Biochemist: The target is Mediator of RNA polymerase II transcription subunit 11 from Phtheirospermum japonicum: MDPQSHATSLQRLQNVEKRIVTVLELAGAVMEEMTNPSPPRKELVNNYCSEIMQSVKDIQATLRDKIRSACEYRPNQLAVD

The starting nanobody, numbered sequentially, is: QVQLQESGGGLVQAGESLRLSCAASGGTFSSYKIGWFRQAPGKEREFVASISRAGIIQYAMDFVKGRFTISRDNSKNTLYLQMNSLKPEDTAVYYCAADEVHSLRNSEEEYDYWGQGTQVTVSS

This is the structural model for those sequences.
């Protein structure tokens, strides 16, 4: 794994953090819909849940790649260049 | 990374309709939340509408929702904004933007990739 992959890996990890925030926001939107005095809009709730599942899948895929890379990681003693 | 190009802008009379298009290339269009922003001269860029990959649609304000309709065609990698009953205050440069992480927030900071913009001018 070259040093440029480490910088790209940091960007992917930062995207994982943002995706986690998105999942929490979507979960909050589902909860808000459920507490609304009107009946829940079923199609909207389904779309929120679909986005949650897709976002969790994205998080899982990225973390699996990071774990695999960490298991293959060999420190580059000359990474400063 | 996805590249975006807007089209369909122009000069129209108040009350008329216009349909903007945003063509995407260089990425998987269907995996992004795509939205429209606009910027009038001397003003900050403002959110207009967005549609997520799961079909979640958001509109900036109720008055825009009644006149504007967002849609996407993943088979053509294209986002559309149908603008009806146009008013002079809709005059602005309209930008297409893509958000990779699908935030429910629609500030400029949440969108990663931007088009060059297309001018819409509505005369009275």
């Amino acid at each position: 794994m070259d040093p440029q992959s480490h910088a790209t890996s940091l960007q992917r990890l930062q995207n994982v953090e943002k995706r986690i925030v998105t999942v929490l926001e979507l979960a909050g939107a589902v909860m808000e819909e459920m507490t609304n005095p009107s009946p829940p809009r079923k199609e909207l709730v389904n779309n929120y849940c679909s986005e949650i599942m897709q976002s969790v899948k994205d998080i899982q895929a990225t973390l699996r790649d990071k774990i695999r890379s960490a298991c293959e990681y060999r420190p580059n003693q000359l990474a400063v260049d | 990374q996805v590249q975006l190009q807007e089209s369909g802008g122009g000069l129209v009379q108040a009350g008329e309709s216009l349909r903007l298009s945003c063509a995407a290339s260089g990425g998987t269009f269907s995996s992004y939340k795509i939205g429209w922003f606009r910027q009038a001269p001397g003003k900050e860029r403002e959110f207009v509408a967005s549609i997520s990959r799961a079909g979640i649609i958001q509109y900036a304000m109720d008055f825009v929702k009644g006149r504007f309709t967002i849609s996407r065609d993943n088979s053509k990698n294209t986002l559309y904004l149908q603008m009806n009953s146009l008013k002079p205050e809709d005059t602005a440069v309209y930008y297409c933007a893509a958000d990779e992480v699908h935030s429910l927030r629609n500030s400029e900071e949440e969108y990663d990739y931007w088009g060059q913009g297309t001018q819409v001018t509505v005369s009275s």

Structural biologist: The structures here are computed rather than measured, so every effect on binding is a prediction.

Biochemist: What is the verdict on R53Y+I56W+H102Y+S103N? In the binder's CDR2, Arg53 forms salt bridges with target Glu51 and Asp58, and Ile56 rests against Asn47, Tyr48 and Glu51. In CDR3, His102 meets target Glu51, and Ser103 grazes Thr22 and Glu25.

Structural biologist: Very unfavourable; predicted binding falls sharply, with no reliable placement on the target. Lost charge pairing and added bulk are both plausible causes.

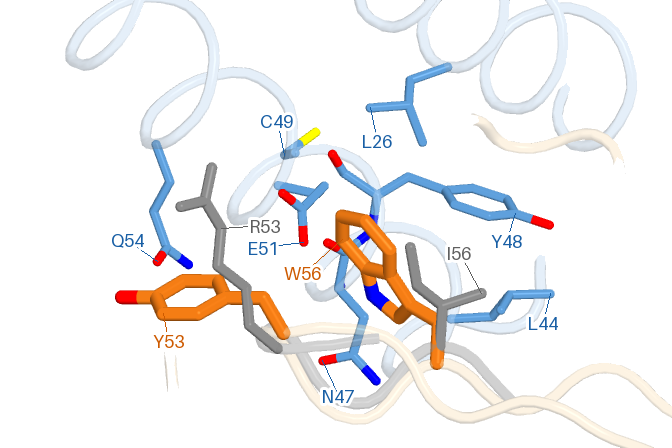
R53Y+I56W laid onto the earlier pose near target Tyr48, Glu51 and Gln54, with old side chains gray, new ones orange and target residues blue. Here and below, any dashes link polar atoms that lie close in one sampled model; the text counts only contacts that most of the models share.

Biochemist: Is H102K alone better, worse or a tie? It changes the histidine lying against target Glu51.

Structural biologist: Far worse in the prediction, with no dependable pose. Lysine might seem suited to Glu51, but its long, charged side chain may sit poorly with target Arg19 nearby.

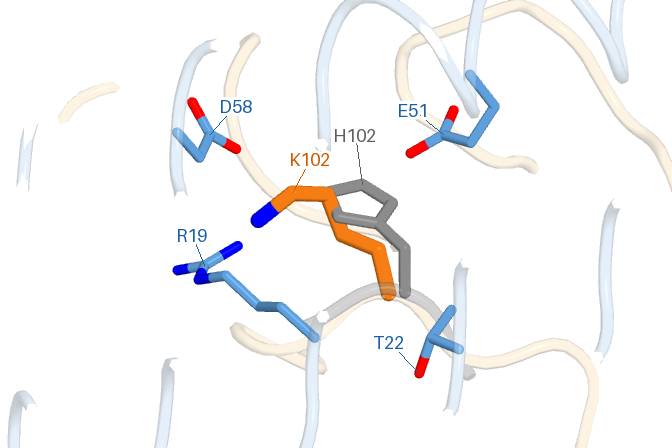
H102K with target Arg19, Thr22, Glu51 and Asp58.

Biochemist: What does H102N, at that same Glu51 contact, do to affinity?

Structural biologist: It raises predicted affinity, and this variant becomes the current lead. Asn102 still meets Glu51, and binder Gly55 gains a backbone hydrogen bond to target Asn47. Hydrogen bonds to target Gln54 and Glu51 disappear, as does binder Glu100's salt bridge with Arg19, so contacts alone don't explain the gain. A small, neutral side chain may simply fit more easily.

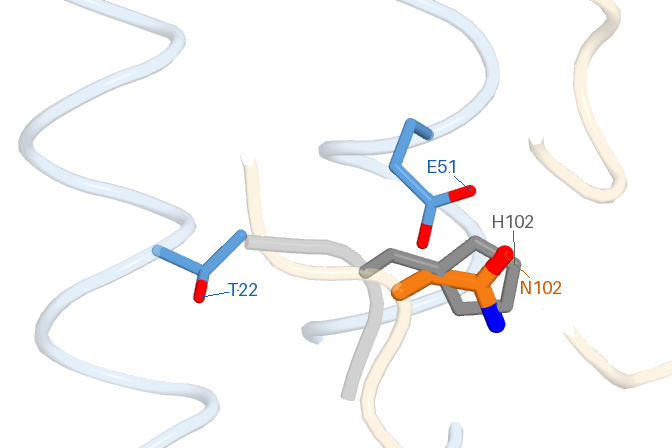
H102N with target Thr22 and Glu51.

Biochemist: Does R53N+A54I+V101A+L104N gain or lose affinity? Besides Arg53, it changes Ala54, against target Ser50 and Glu51; Val101, against Asn15, Lys18 and Arg19; and Leu104, against Glu25 and Leu26.

Structural biologist: It loses heavily in the prediction, and no convincing complex forms. Removing CDR2's salt bridges while trimming CDR3's nonpolar contacts probably weakens both loops' grip.

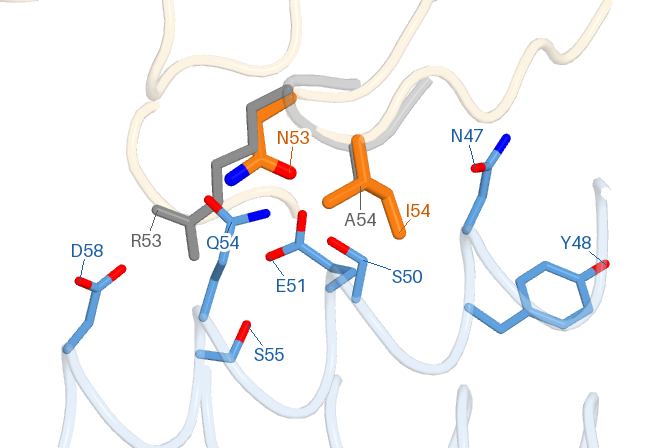
R53N+A54I laid onto the earlier pose near target Ser50, Glu51 and Asp58.

Biochemist: How would you judge S52E+R53P+L104Y+R105G? Ser52 grazes target Glu51, Arg53 pairs with it, Leu104 covers Leu26, and Arg105 forms a salt bridge with Glu25.

Structural biologist: Strongly unfavourable for predicted binding, without a trustworthy pose. Both arginines go and an acid arrives beside Glu51, which probably spoils the charge match.

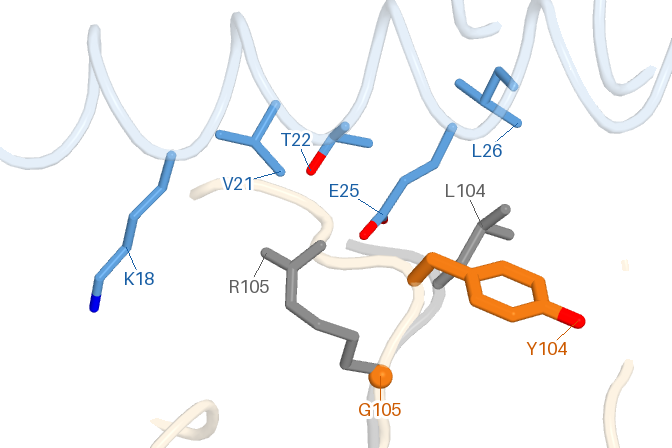
L104Y+R105G laid onto the earlier pose near target Thr22, Glu25 and Leu26.

Biochemist: Better, worse or tie for T28I+A54G+N102F+L104F? Thr28 in CDR1 has no stable target contact, Ala54 and Asn102 touch target Glu51, and Leu104 touches Glu25 and Leu26.

Structural biologist: Predicted to be worse. Phe104 extends to target Ala29 and Tyr48, and Phe102 contacts Thr22, Leu26 and Glu51. However, Gly54 only brushes the target, and Gly55 loses its bond to Asn47. A looser CDR2 may outweigh the added packing, though no edit is isolated.

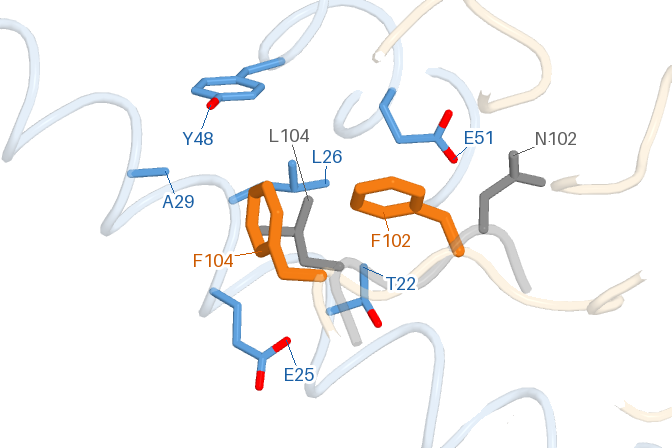
L104F+N102F with target Thr22, Leu26, Ala29, Tyr48 and Glu51.

Biochemist: How does R53Y+G55F+N102G+R105M affect affinity? It replaces both salt-bridging arginines, the glycine bonded to target Asn47 and the asparagine against Glu51.

Structural biologist: It lowers predicted affinity greatly, leaving the docking uncertain. Neither tyrosine nor methionine offers the target's acids a positive charge, which may be the problem.

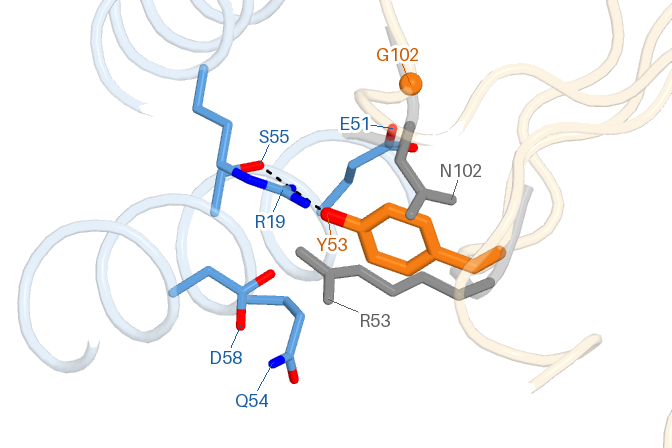
R53Y+N102G with target Arg19, Glu51 and Asp58.

Biochemist: Is I34M+A54K+G55N+L104F a gain or a loss? Ile34 in CDR1 makes no lasting target contact. Ala54 touches target Ser50 and Glu51, Gly55 bonds to Asn47, and Leu104 touches Glu25 and Leu26.

Structural biologist: A predicted gain, and the current lead now carries these edits alongside H102N. Lys54 hydrogen-bonds to target Ser50 and lies along Glu51 and Gln54. Phe104 adds Ala29 and Tyr48, and Arg105 settles against Glu25. Asn55 and Asn102 touch only lightly, and Met34 stays off the target. Lysine near an acid and a ring on a nonpolar patch both make sense, but neither can claim sole credit.

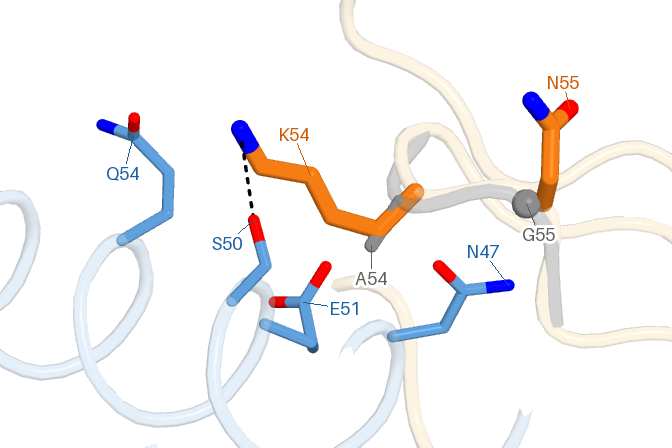
A54K+G55N with target Asn47, Ser50, Glu51 and Gln54.

Biochemist: Your verdict on S31I+K54S+N55G+E100P? Ser31 has no steady target contact, Lys54 bonds to target Ser50, Asn55 brushes Asn47, and Glu100 skims Asn15 and Arg19.

Structural biologist: Very unfavourable; predicted binding drops far below the current lead. Ser54 hydrogen-bonds to target Asn47 and Glu51, binder Ser52 to Glu51, and Pro100's backbone to Arg19. Yet Lys54's contacts with Ser50 and Gln54 vanish, along with Arg53's packing on Glu51. The new bonds apparently don't compensate.

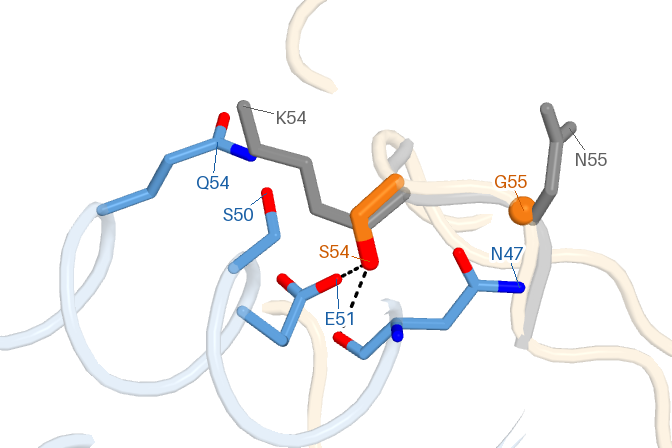
K54S+N55G with target Asn47, Ser50, Glu51 and Gln54.

Biochemist: How would you tag K54Q+S103P+F104L+R105L? Lys54 holds target Ser50, Ser103 skims Thr22, Phe104 reaches Ala29 and Tyr48, and Arg105 pairs with Glu25.

Structural biologist: Much worse, as modelled, with no credible pose. Positive charges and the ring go together, and proline may also distort CDR3.

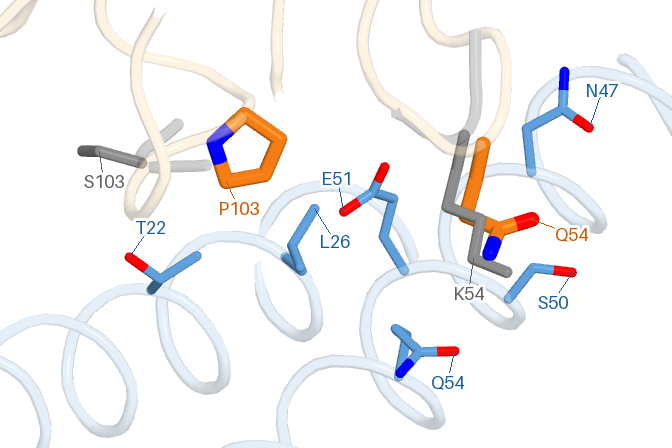
K54Q+S103P with target Thr22, Ser50, Glu51 and Gln54.

Biochemist: What happens to affinity with R53H+N55Q+I56T+N102S? Arg53 bridges target Glu51 and Asp58, Ile56 lies against Tyr48, and the asparagines make only glancing contacts.

Structural biologist: Predicted affinity falls steeply, and the binder finds no clear position. Histidine is shorter than arginine and mostly neutral, while threonine offers less nonpolar surface than isoleucine. Either could matter.

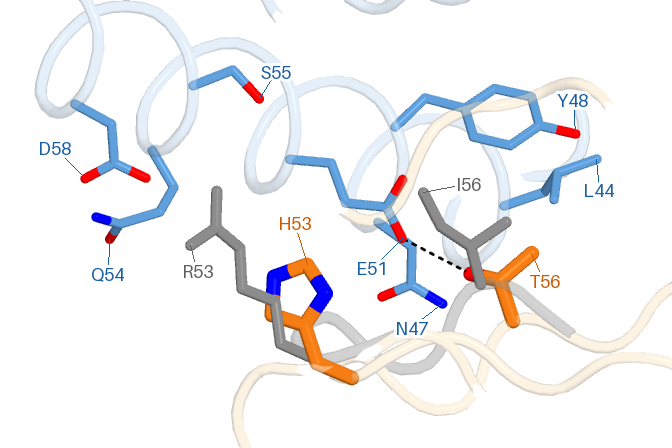
R53H+I56T with target Asn47, Tyr48, Glu51 and Asp58.

Biochemist: Does K54Y+N55E+I56L+V101L gain or lose? The first three sit along the target's Asn47 to Gln54 stretch, while Val101 meets Asn15, Lys18 and Arg19.

Structural biologist: It loses a great deal of predicted affinity and has no reliable pose. CDR2 becomes more negative beside target Glu51, and the leucines may fit differently from the beta-branched residues they replace.

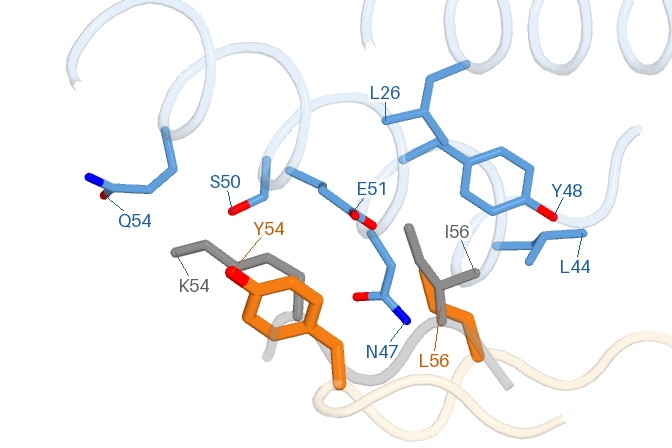
K54Y+I56L with target Tyr48, Ser50, Glu51 and Gln54.

Biochemist: What is your call on V101N alone, changing the valine against target Asn15, Lys18 and Arg19?

Structural biologist: Unfavourable; predicted binding goes down. Asn101 keeps those neighbours and hydrogen-bonds to Asn15 and Arg19, and binder Glu100 gains a backbone bond to Arg19. Those bonds may not repay the cost of taking a polar group out of water, whereas valine can suit the hydrocarbon stems of lysine and arginine.

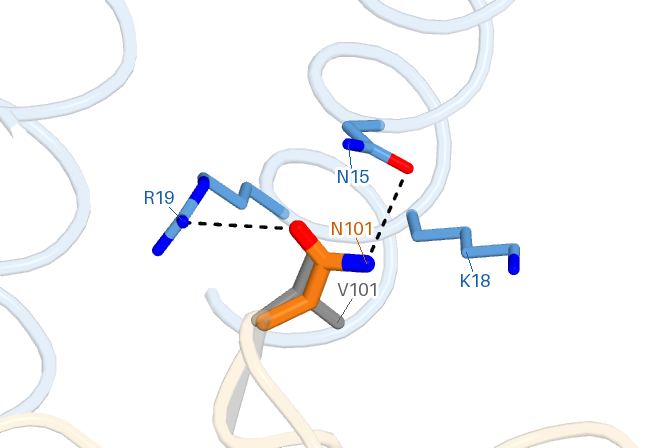
V101N with target Asn15, Lys18 and Arg19.

Biochemist: Better, worse or tie for R53D+I56V+V101L+S103V? Arg53 pairs with target Glu51 and Asp58, Ile56 meets Tyr48, Val101 meets Lys18 and Arg19, and Ser103 grazes Thr22.

Structural biologist: Far worse by prediction, with the pose unresolved. Aspartate would face acids that attracted arginine, so repulsion is a likely contributor.

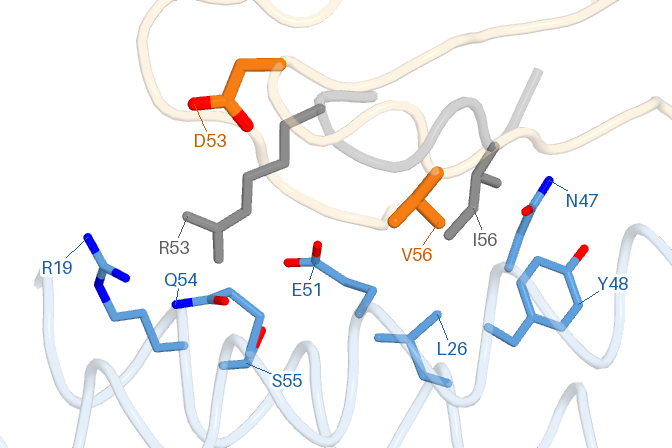
I56V+R53D with target Tyr48, Glu51 and Gln54.

Biochemist: What does K54G+N55G+N102T+F104L do to affinity? Lys54 lies along target Ser50, Glu51 and Gln54, the asparagines touch lightly, and Phe104 spans Glu25, Leu26, Ala29 and Tyr48.

Structural biologist: It cuts predicted affinity sharply. Thr102, Ser52 and Gly54's backbone all hydrogen-bond to target Glu51, but Arg53 stops packing there. Lys54's side-chain contacts are gone, and Leu104 falls short of Ala29 and Tyr48. Again, the packing appears to be worth more than the new bonds.

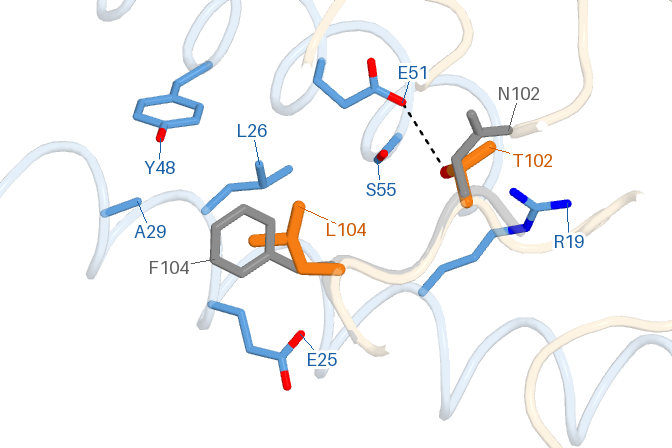
F104L+N102T with target Leu26, Ala29, Tyr48 and Glu51.

Biochemist: Does R105Y alone gain or lose? Arg105 lies against target Glu25 and forms a salt bridge with it.

Structural biologist: It loses predicted affinity. Tyr105 hydrogen-bonds to Glu25 and touches Val21. Binder Phe104 trades target Tyr48 for Thr22, and Ile56 picks up Leu26. A neutral hydrogen bond seems a poor substitute for the salt bridge, though the shift at Phe104 may contribute.

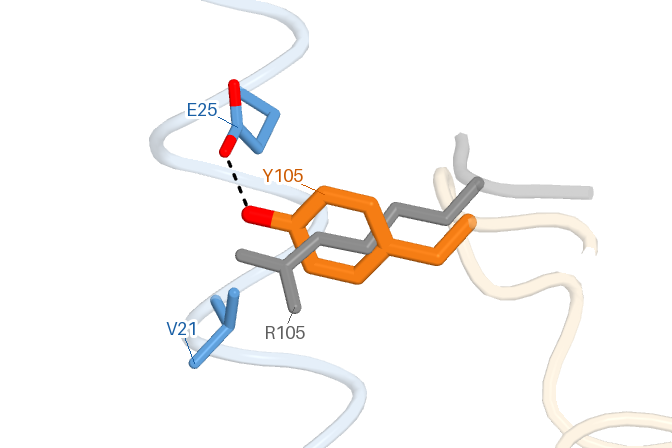
R105Y with target Val21 and Glu25.

Biochemist: And the verdict on R53G+E100Q+F104L+R105S? The arginines pair with target Glu51, Asp58 and Glu25, Glu100 skims Arg19, and Phe104 reaches Ala29 and Tyr48.

Structural biologist: Highly unfavourable for predicted binding, with no settled pose. Losing the salt bridges and the ring together probably leaves too little grip.

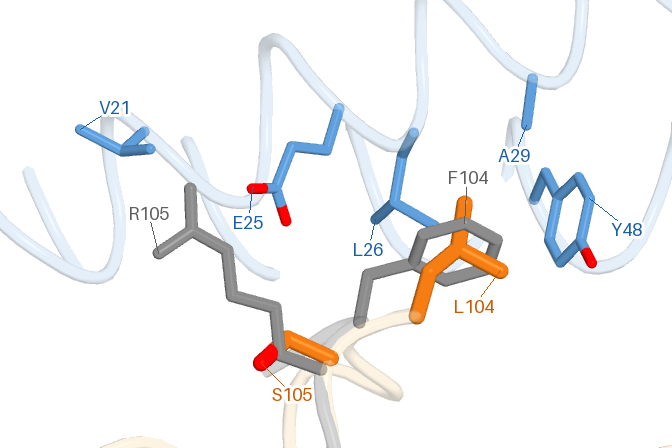
F104L+R105S with target Glu25, Leu26, Ala29 and Tyr48.

Biochemist: Which tag fits N55K+V101F+F104N+R105D? Asn55 brushes target Asn47, Val101 meets Asn15, Lys18 and Arg19, Phe104 covers the Leu26 patch, and Arg105 pairs with Glu25.

Structural biologist: Much worse in the prediction. Lys55 still just brushes Asn47, and Phe101 keeps valine's neighbours while bonding through its backbone to Thr22. Asn104 and Ser103 hydrogen-bond to Glu25, but the Ala29 and Tyr48 contacts go, and Asp105 puts negative charge beside Glu25. That repulsion and the missing ring are the likeliest causes.

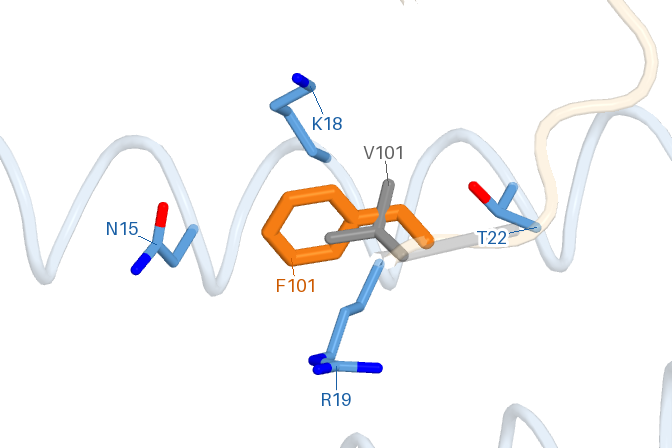
V101F with target Asn15, Lys18, Arg19 and Thr22.

Biochemist: What does V101E do to affinity, replacing the valine against target Asn15, Lys18 and Arg19?

Structural biologist: It lowers predicted affinity drastically, and no dependable pose remains. Charge pairing with Lys18 and Arg19 looks attractive on paper, but together with V101N this suggests the site prefers nonpolar packing.

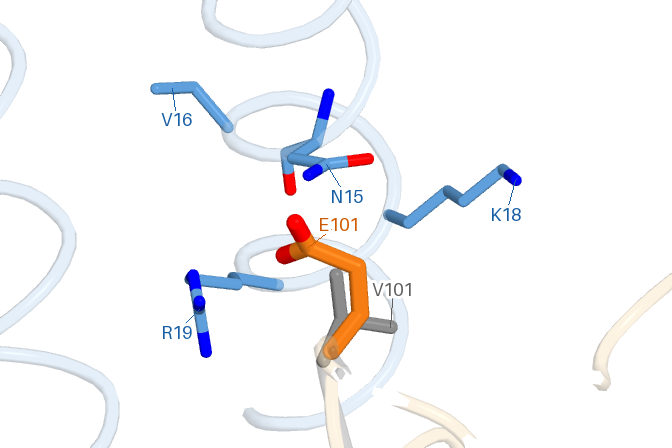
V101E laid onto the earlier pose near target Asn15, Lys18 and Arg19.

Biochemist: Which design is best overall?

Structural biologist: The current lead, I34M+A54K+G55N+H102N+L104F. It has a confidently modelled interface and is predicted to bind far better than the start. Its sequence is: QVQLQESGGGLVQAGESLRLSCAASGGTFSSYKMGWFRQAPGKEREFVASISRKNIIQYAMDFVKGRFTISRDNSKNTLYLQMNSLKPEDTAVYYCAADEVNSFRNSEEEYDYWGQGTQVTVSS

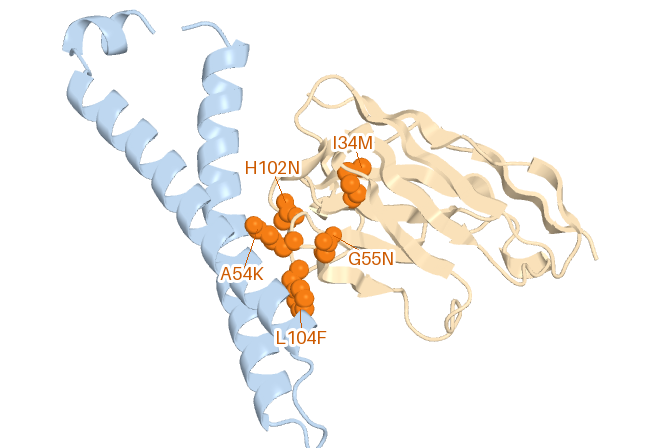
The whole final complex, with the target pale blue, the binder pale orange and side chains that differ from the start as orange spheres.

Biochemist: What does this target want from a binder?

Structural biologist: The predictions favour positive charges facing the acids on its helices, supported by nonpolar packing. In CDR2, that means Arg53 for target Glu51 and Asp58, Lys54 along Ser50, Glu51 and Gln54, and Ile56 against Asn47 and Tyr48. In CDR3, it means nonpolar Val101 against Lys18 and Arg19, small, neutral Asn102, aromatic Phe104 over Leu26, Ala29 and Tyr48, and Arg105 for Glu25. Single edits support the choices at 101, 102 and 105; the rest are inferred from combinations, although every variant replacing Arg53 or Ile56 lacks a reliable pose.

The predictions argue against asparagine or glutamate at binder position 101, lysine at 102, acids facing the target's acids, and trading salt bridges or packing for extra hydrogen bonds.